The target was an HTH lysR-type domain-containing protein from a Flavobacteriales bacterium.

Target sequence: MTKGPERLQVRSRIWIDRDGRAFLGGGRVALLERIASTGSISQAARELGISYRKAWGMVEAMERAAEEPLVERDSGGRGGGGTRLTPYGRRAVKVFRQMEQQCRDRVDELMEQARL

Starting antibody Fv, numbered sequentially along each chain: VH: QVQLVQSGAEVKKPGSSVKVSCKASGGTSAKRAIGWVRQAPGQGLEWVGSVDSLLGETNYARKFQGRVTITADKSSNIAYMELTSLRFEDTAVYYCARMRLYDDYFRGIIYPHAMAVWGQGTTVTVSS VL: QSALTQPPSASGSPGQSVTISCTGTYNDVDAYTLISWYQQHAGKVPKLMIFELFLQASGVPDRFSGSKSGNTASLTVSGLQAEDEADYYCSSYLAKEKLLVFGGGTKLTVL

Computed backbone of the complex, before any changes:
Amino acid sequence: MTKGPERLQVRSRIWIDRDGRAFLGGGRVALLERIASTGSISQAARELGISYRKAWGMVEAMERAAEEPLVERDSGGRGGGGTRLTPYGRRAVKVFRQMEQQCRDRVDELMEQARL
Amino acid sequence: QVQLVQSGAEVKKPGSSVKVSCKASGGTSAKRAIGWVRQAPGQGLEWVGSVDSLLGETNYARKFQGRVTITADKSSNIAYMELTSLRFEDTAVYYCARMRLYDDYFRGIIYPHAMAVWGQGTTVTVSS
Amino acid sequence: QSALTQPPSASGSPGQSVTISCTGTYNDVDAYTLISWYQQHAGKVPKLMIFELFLQASGVPDRFSGSKSGNTASLTVSGLQAEDEADYYCSSYLAKEKLLVFGGGTKLTVL
């Protein structure tokens, strides 16, 4: 009955709420990362295959939950202006990705021990 | 914390093979997503390949395809890199590293992004 | 041949800032988005300094920072100290090829 090694895998997703409101999740953090790398919310949206309006709405939702700005105008950027993450925005990405990695590691370990 | 300890230095003749071990300890899934890099004397870092023991996947740099086999032993937390048909230019320090994974939610892929924790290196010398 | 181009050397005096560039020619978005940087002192094991373009690895001081403009990533070392003298490598993942690539390395000299 066995056809080579068992390949059961677990995948995990986390999100962070603040006062019951969604704050950070994998999609929202990916947007922040693309804003940081492109310097542009519109370019970040294009790379992620979402509309500019949706991308901006995600930023606004995160900022509302945080009660802190996550992005700011980058004076003198390419093309005479752009967008960058605030120091808080950079920290939010770091905290989320660090937590995500540690959770993934623990869940993967539990899966190795599981009997299904 | 994950720690990686590699096997000792090897002196090999041309045409032979070497198998370097990398024992992972001290962390969760310590042997998942192990990457291998080499560095010839006076040269830069060169990617060899990786194994993800949970996914059962291996990926090798094109230069080493057909000569390298990277494996992981689930029962012992040891990863191995075997390089065959050794040449003089294979003389290098070989490093293993625990990879940090990146999860690209929009594209639905997870990939090894960065070499986060490094082994101490294994010097392989190919000499006649 | 490396597709990530770094200057072979860079230098600065103590207390100054130095920027090391890493320029790619890839049409792979990950190659420009998620640059990692490594420090290697002579005879020592490389150490991860920056991952995901701008995130400092554990224990790395804030004076090491990563950024990007166009197809060029930059590692900036501010407040240069003697112990910063080392080789620095950038690296990127090529999703289409499913492999990492490294830049050729930059030898940073502290004058």
């Amino acid at each position: 009955m066995t056809k080579g090694p068992e390949r059961l895998q677990v995948r995990s997703r986390i999100w962070i709420d603040r006062d019951g409101r969604a704050f950070l999740g994998g999609g929202r953090v990916a947007l922040l990362e693309r804003i940081a790398s492109t310097g542009s919310i519109s370019q970040a949206a294009r790379e992620l295959g979402i509309s500019y309006r949706k991308a901006w709405g995600m930023v606004e939702a995160m900022e509302r939950a945080a009660e802190e700005p996550l992005v700011e105008r980058d004076s003198g950027g390419r093309g005479g202006g752009g967008t960058r993450l605030t120091p808080y925005g950079r920290r939010a990405v770091k905290v989320f990705r660090q937590m995500e990695q540690q959770c993934r590691d623990r869940v993967d370990e539990l899966m190795e021990q599981a009997r299904l | 914390q994950v720690q990686l300890v590699q096997s000792g230095a090897e002196v090999k003749k041309p045409g032979s093979s070497v198998k370097v071990s990398c024992k992972a300890s001290g962390g969760t899934s310590a042997k998942r997503a192990i990457g291998w890099v080499r560095q010839a004397p006076g040269q830069g870092l060169e990617w060899v390949g990786s194994v993800d023991s949970l996914l059962g996947e291996t990926n090798y740099a094109r230069k080493f395809q057909g000569r390298v086999t990277i494996t992981a032993d689930k029962s012992s937390n040891i990863a191995y890199m075997e390089l065959t048909s050794l040449r003089f230019e294979d003389t290098a320090v070989y490093y293993c590293a625990r990879m940090r994974l990146y999860d690209d939610y929009f594209r639905g892929i997870i990939y090894p992004h960065a070499m986060a924790v490094w082994g101490q290196g294994t010097t392989v010398t190919v000499s006649s | 041949q490396s597709a990530l181009t770094q200057p072979p050397s860079a230098s600065g005096s103590p207390g100054q800032s130095v920027t090391i560039s890493c320029t790619g020619t890839y049409n792979d978005v990950d190659a420009y988005t998620l640059i990692s940087w490594y420090q290697q002192h002579a005879g020592k094991v490389p150490k991860l300094m920056i991952f995901e373009l701008f995130l400092q690895a554990s224990g790395v001081p804030d004076r090491f920072s990563g950024s990007k403009s166009g197809n060029t990533a930059s590692l900036t070392v501010s407040g240069l100290q003697a112990e910063d003298e080392a080789d620095y490598y950038c690296s990127s993942y090529l999703a289409k090829e499913k492999l990492l690539v490294f830049g050729g390395g930059t030898k940073l000299t502290v004058l």

All structures were computed, and every statement about binding rests on a prediction of the interface, not on a measurement.

The first candidate changed Y to E at heavy-chain position 105, in CDR-H3, where the tyrosine lay against target R13, G26 and G27. The predicted outcome for engagement of the target was a large loss, and the starting design remained the parent sequence. The candidate could not be placed reliably on the target. Glycines leave backbone exposed for a flat ring to rest on, and a carboxylate was probably a poor substitute.

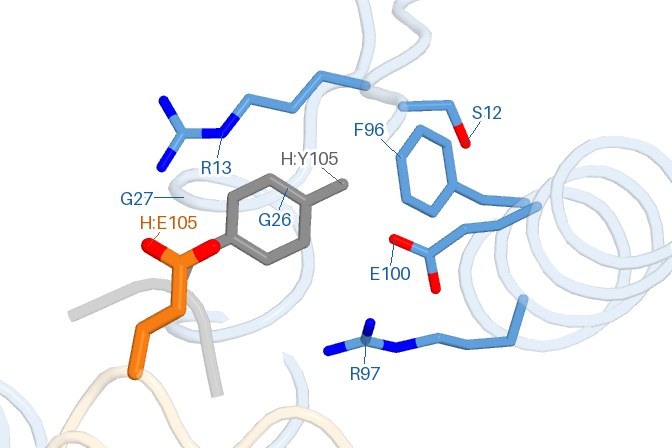
Y to E at heavy-chain position 105, laid onto the parent's pose near target R13, G26 and G27, with the old side chain gray, the new one orange and target residues blue. Here and below, any dashes link polar atoms that lie close in one sampled model; some don't hold up in repeat predictions, and the text doesn't count them.

The second candidate changed L to R at heavy-chain position 55, a CDR-H2 residue that only grazed target Q9. This edit increased the predicted affinity and was carried forward. The arginine sat near the like-charged target R104, while heavy-chain R32 exchanged its salt bridge with target D108 for a hydrogen bond to the backbone of target D105. These contacts did not explain the gain.

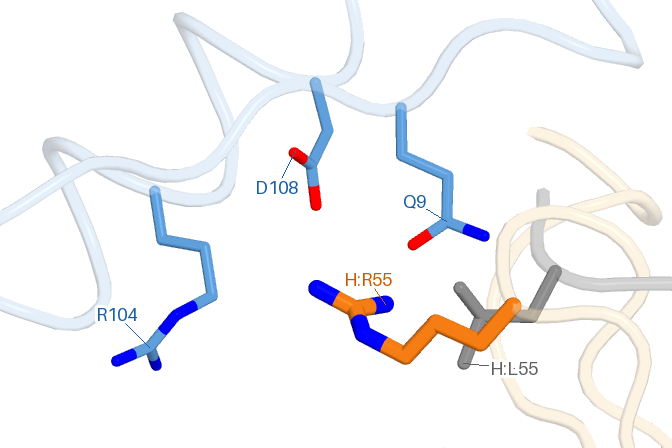
L to R at heavy-chain position 55, with target Q9, R104 and D108.

The third candidate changed T to I at light-chain position 33, in CDR-L1, where the threonine hydrogen-bonded to target S37. Predicted affinity rose, and this became the parent sequence. The isoleucine packed against target E33. Heavy-chain Y102 gained a hydrogen bond to target R34, and heavy-chain R32 returned to target D108. Nonpolar packing against this helix may have been worth more than an exposed hydrogen bond, for which water competes.

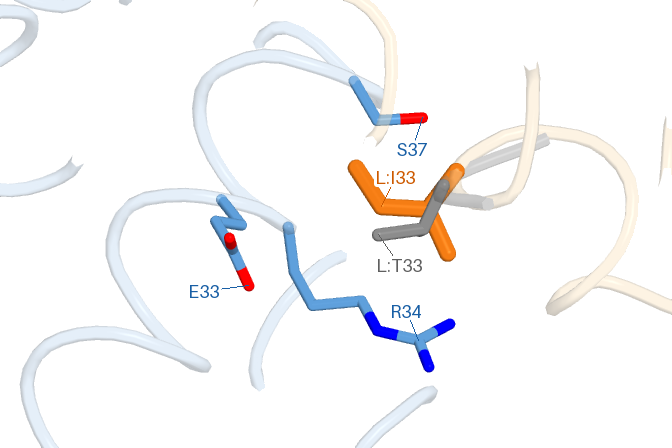
T to I at light-chain position 33, with target E33, R34 and S37.

The fourth candidate changed R to Y at heavy-chain position 100, in CDR-H3. The arginine hydrogen-bonded to the backbone of target R97 and rested on target Q101. The modelled complex seemed more loosely bound, and the edit was dropped. Tyrosine kept the packing but not the hydrogen bond, and heavy-chain Y102 and D103 also lost hydrogen bonds to the target. The arginine had probably helped to anchor the loop.

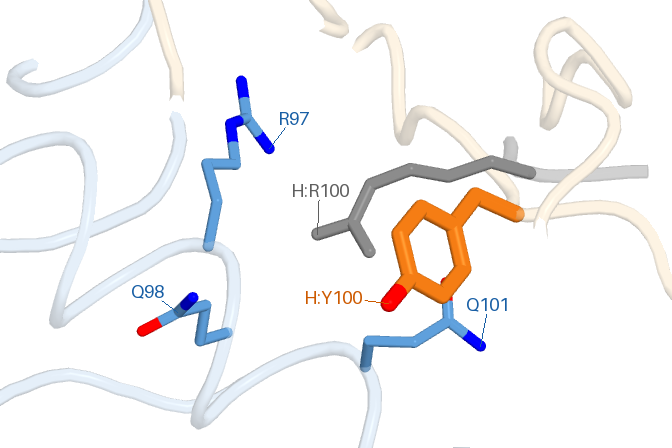
R to Y at heavy-chain position 100, with target R97, Q98 and Q101.

The fifth candidate changed K to R at heavy-chain position 31, a CDR-H1 lysine that formed salt bridges with target E6 and E112. Predicted binding was about equal to that of the parent sequence, which was retained. Arginine paired only with target E112, but it preserved the positive charge that this acidic patch presumably favored.

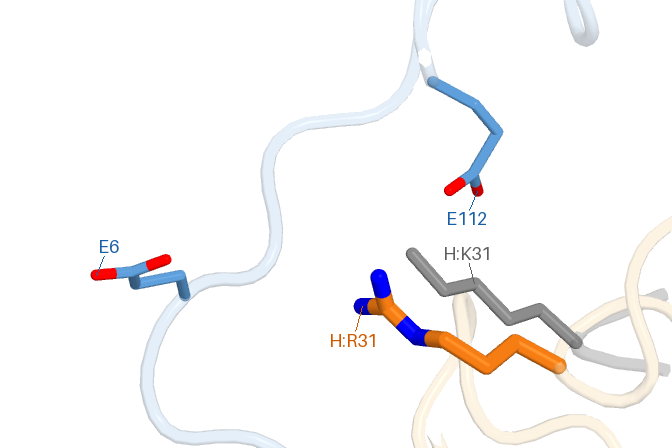
K to R at heavy-chain position 31, with target E6 and E112.

The sixth candidate changed L to R at heavy-chain position 54, in CDR-H2. The leucine packed on target E6, and its backbone hydrogen-bonded to target Q9. The predicted outcome was essentially no change, so the parent sequence stood. Arginine kept those contacts and added a salt bridge with target D108 and hydrogen bonds to the backbone of target E6 and V10. The cost of stripping water from these polar groups may have offset the new bonds.

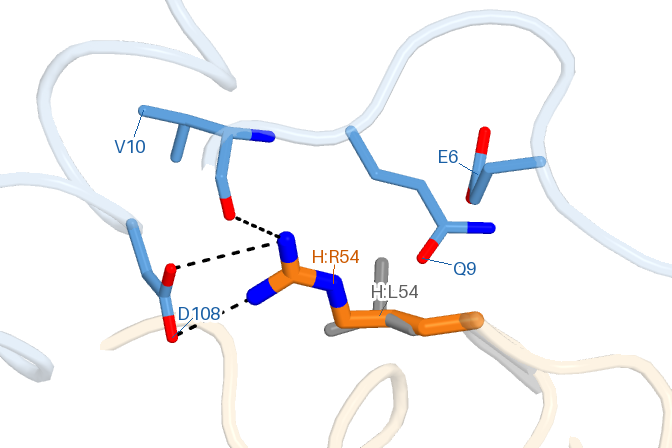
L to R at heavy-chain position 54, with target E6, Q9, V10 and D108.

The seventh candidate combined R to S at heavy-chain position 55, L to I at heavy-chain position 101 and L to K at light-chain position 55. Heavy-chain R55 had brushed target P5 and Q9, heavy-chain L101 had brushed target Q101 and R104, and light-chain L55 had packed on target V93, K94 and R97. Together the edits sharply decreased the predicted affinity, and none was kept. No dependable pose emerged. Placing lysine beside two basic target residues was a plausible cause, but its effect could not be separated from the others.

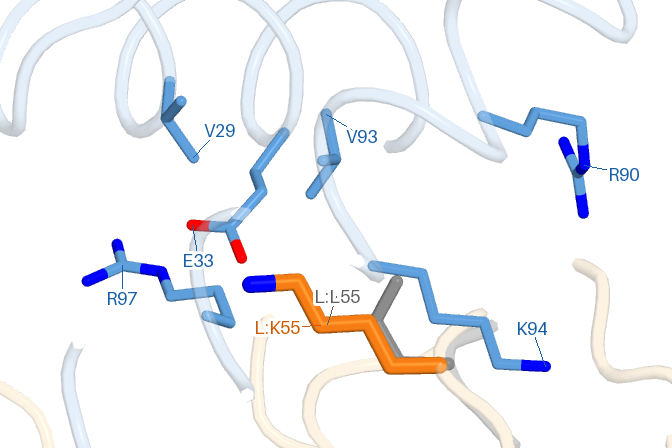
L to K at light-chain position 55, laid onto the parent's pose near target V93, K94 and R97.

The eighth candidate changed D to E at heavy-chain position 104, a CDR-H3 residue resting on target L48. Predicted affinity stayed level, and the edit was not adopted. The longer acid made only glancing contact with target A30, R34 and L48, and heavy-chain Y102 lost its bond to target R34. Small packing gains nearby may have compensated.

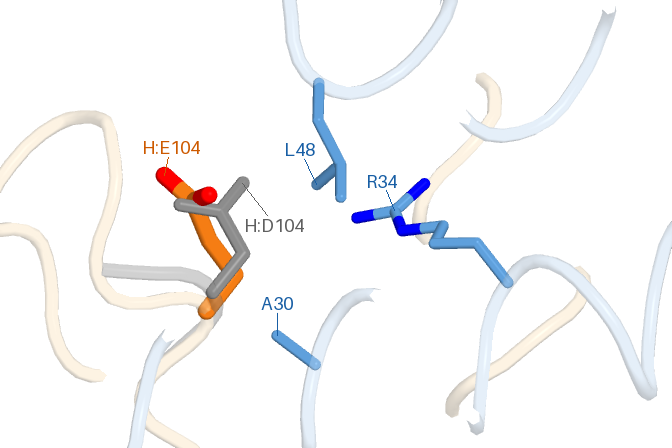
D to E at heavy-chain position 104, with target A30, R34 and L48.

The ninth candidate changed S to T at heavy-chain position 53, in CDR-H2, which lightly touched target G4, P5 and E6. The modelled complex seemed about as tightly bound, and the parent sequence was unchanged. Threonine made no persistent target contact, so the added methyl group apparently had little to act on.

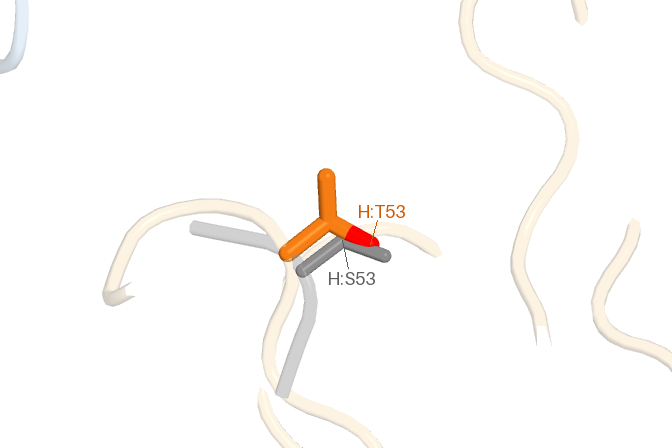
S to T at heavy-chain position 53, with no target residue close enough to be drawn.

The tenth candidate combined Y to W at heavy-chain position 105, V to I at light-chain position 29 and F to W at light-chain position 54. The tyrosine, besides its earlier packing, now hydrogen-bonded to target E100. The valine lay on target E47, and the phenylalanine sat among target E33, A36, L85, R90 and V93. Predicted binding was far worse than for the parent sequence, and all three edits were discarded. Most packing survived, but heavy-chain W105 lost target E100, light-chain W54 lost target E33, and other CDR-H3 hydrogen bonds disappeared. The larger side chains may have disturbed a close fit, though no single edit could be blamed.

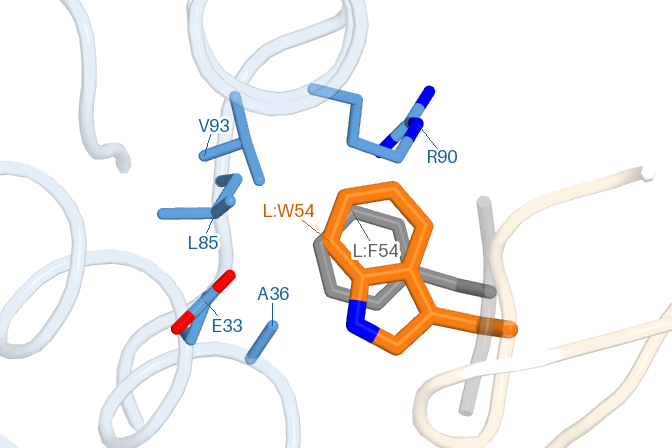
F to W at light-chain position 54, with target E33, A36, L85, R90 and V93.

The eleventh candidate changed Q to E at light-chain position 56, a CDR-L2 residue at the fringe of target K94 and Q98. Predicted engagement showed no real change, and the edit was set aside. Glutamate formed a salt bridge with target K94 while light-chain D62 lost its own, so one pairing seemed simply to replace another.

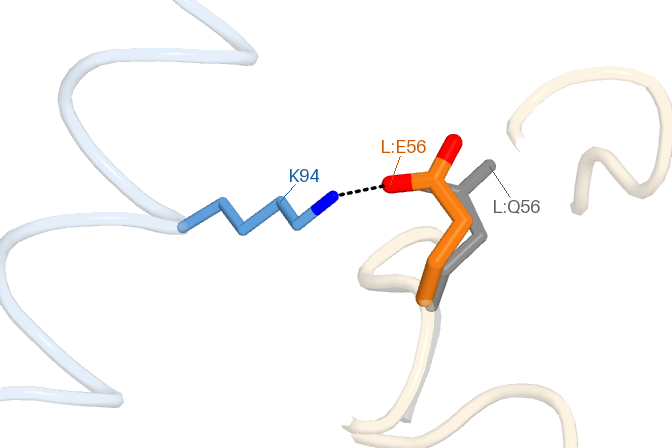
Q to E at light-chain position 56, with target K94.

The twelfth candidate changed L to N at light-chain position 53, in CDR-L2, where the leucine packed against target S37. The edit greatly decreased the predicted affinity and was rejected. Asparagine scarcely reached the serine, and heavy-chain R100, Y102 and D104 lost target contacts. Although serine is polar, this spot apparently called for nonpolar bulk, which may also have steadied the wider interface.

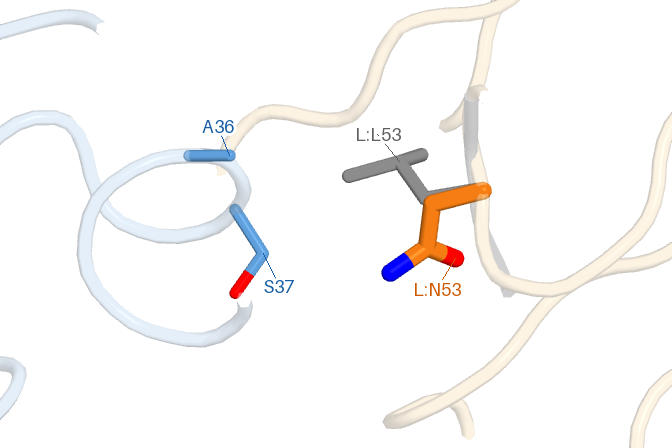
L to N at light-chain position 53, with target A36 and S37.

The thirteenth candidate changed G to N at heavy-chain position 27, in CDR-H1, which just reached target E109. Predicted affinity remained level, and the parent sequence was kept. Asparagine packed on that glutamate, but a contact at the rim probably buried too little surface to matter.

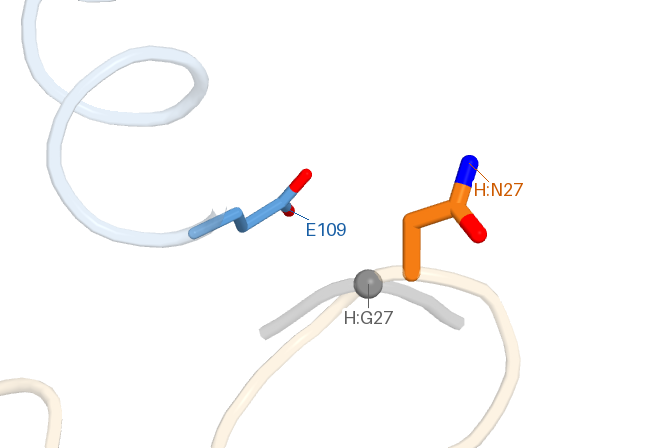
G to N at heavy-chain position 27, with target E109.

The fourteenth candidate combined G to R at heavy-chain position 27, Y to K at heavy-chain position 105 and I back to T at light-chain position 33. The old residues had, respectively, grazed target E109, contacted target R13, G26, G27 and E100, and packed on target E33. The modelled complex seemed much more loosely bound, and the edits were abandoned. The arginine paired with target E109 but approached target R106, the lysine retained only target G26, and the threonine made slight contact with target R34 and S37. Losing the ring and reversing an earlier gain could both have contributed.

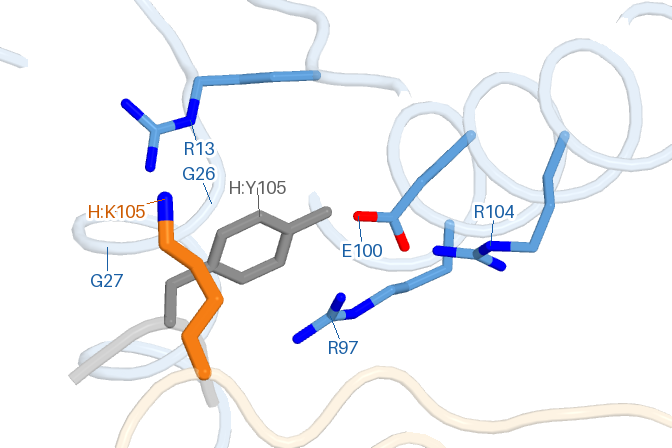
Y to K at heavy-chain position 105, with target R13, G26, G27 and E100.

The fifteenth candidate made three heavy-chain edits: K to R at position 31, L to R at position 54 and I to L at position 110. The lysine had paired with target E6 and E112, the leucine had contacted target E6 and Q9, and the CDR-H3 isoleucine had no lasting target contact. Predicted binding was better than for the parent sequence, and all three were carried forward. Heavy-chain R31 paired with target E6, heavy-chain R54 formed salt bridges with target E6, D108 and E112, and heavy-chain L110 skimmed target R11 and R104. Each arginine had made little difference alone and the leucine was never tested alone, so the gain could be assigned only to the combination, which perhaps engaged the acidic cluster more fully.

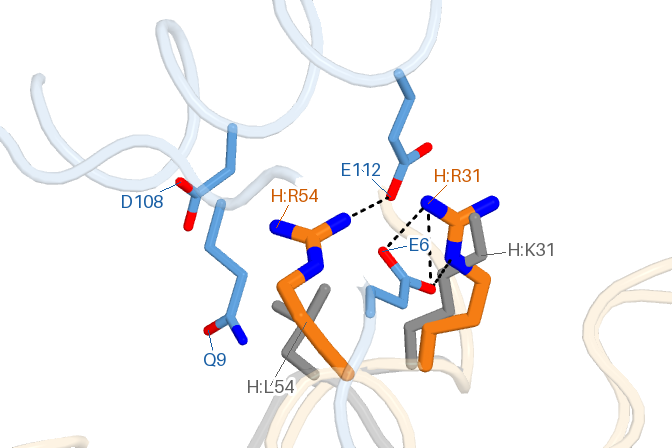
L to R at heavy-chain position 54 and K to R at heavy-chain position 31, with target E6, Q9, D108 and E112.

The sixteenth candidate changed Y to H at heavy-chain position 105, where the tyrosine still covered target R13, G26 and G27 and bonded to target E100. The predicted outcome was no appreciable change, and the parent sequence was retained. Histidine kept the packing on target G26 and the hydrogen bond to target E100. Since the glutamate, tryptophan and lysine candidates had fared badly, the latter two with other edits present, a modest ring able to make this bond may have been sufficient.

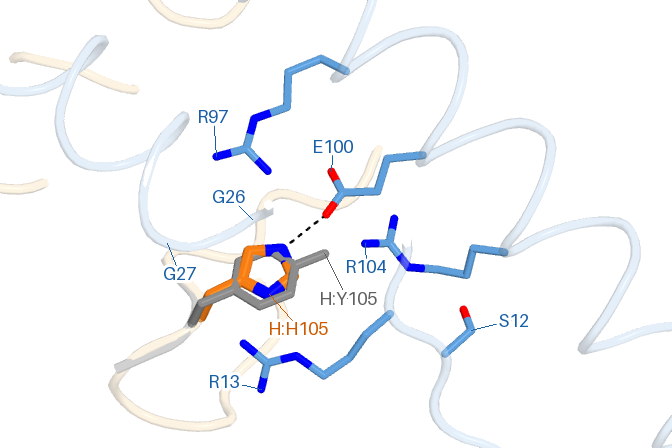
Y to H at heavy-chain position 105, with target R13, G26, G27 and E100.

The seventeenth candidate changed L to D at heavy-chain position 110, which lightly contacted target R11 and R104. This decreased the predicted affinity, and the edit was not kept. Aspartate formed a salt bridge with target R104, but heavy-chain Y102 lost its hydrogen bond to target R34. A charge here may have been costly to desolvate or may have shifted the loop.

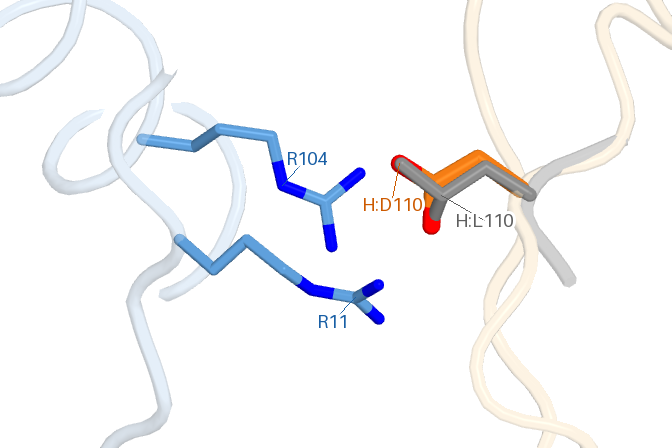
L to D at heavy-chain position 110, with target R11 and R104.

The best design overall was the fifteenth candidate, predicted to bind far better than the starting antibody and with a confidently modelled interface. It carried R at heavy-chain positions 31, 54 and 55, L at heavy-chain position 110 and I at light-chain position 33.

Final sequence: VH: QVQLVQSGAEVKKPGSSVKVSCKASGGTSARRAIGWVRQAPGQGLEWVGSVDSRRGETNYARKFQGRVTITADKSSNIAYMELTSLRFEDTAVYYCARMRLYDDYFRGILYPHAMAVWGQGTTVTVSS VL: QSALTQPPSASGSPGQSVTISCTGTYNDVDAYILISWYQQHAGKVPKLMIFELFLQASGVPDRFSGSKSGNTASLTVSGLQAEDEADYYCSSYLAKEKLLVFGGGTKLTVL

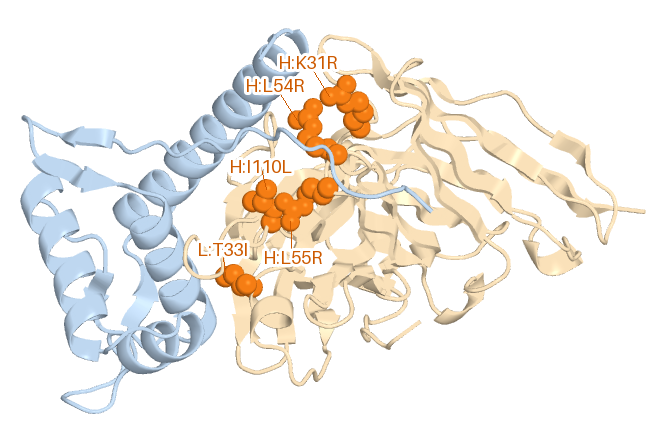
The whole final complex, with the target pale blue, the binder pale orange and the side chains that differ from the start as orange spheres.

The predictions favored basic side chains at heavy-chain positions 31, 32, 54 and 98, facing target E6, D105, D108 and E112, along with arginine at heavy-chain position 55, whose role was unclear. In CDR-H3, they favored arginine at position 100 for the backbone of target R97, tyrosine or histidine at position 105 for target G26 and E100, and leucine over aspartate at position 110. On the light chain, they favored nonpolar packing, with I33 on target E33 and L53 on target S37. Light-chain F54 and L55 covered the patch around target V93 and appeared best left intact, although they were altered only alongside other edits.

The predictions disfavored acids at heavy-chain positions 105 and 110, tyrosine at heavy-chain position 100 and the polar asparagine at light-chain position 53. An added salt bridge or rim contact was not by itself enough to improve predicted binding, and the losses that could be modelled all came with broken CDR-H3 hydrogen bonds to the target.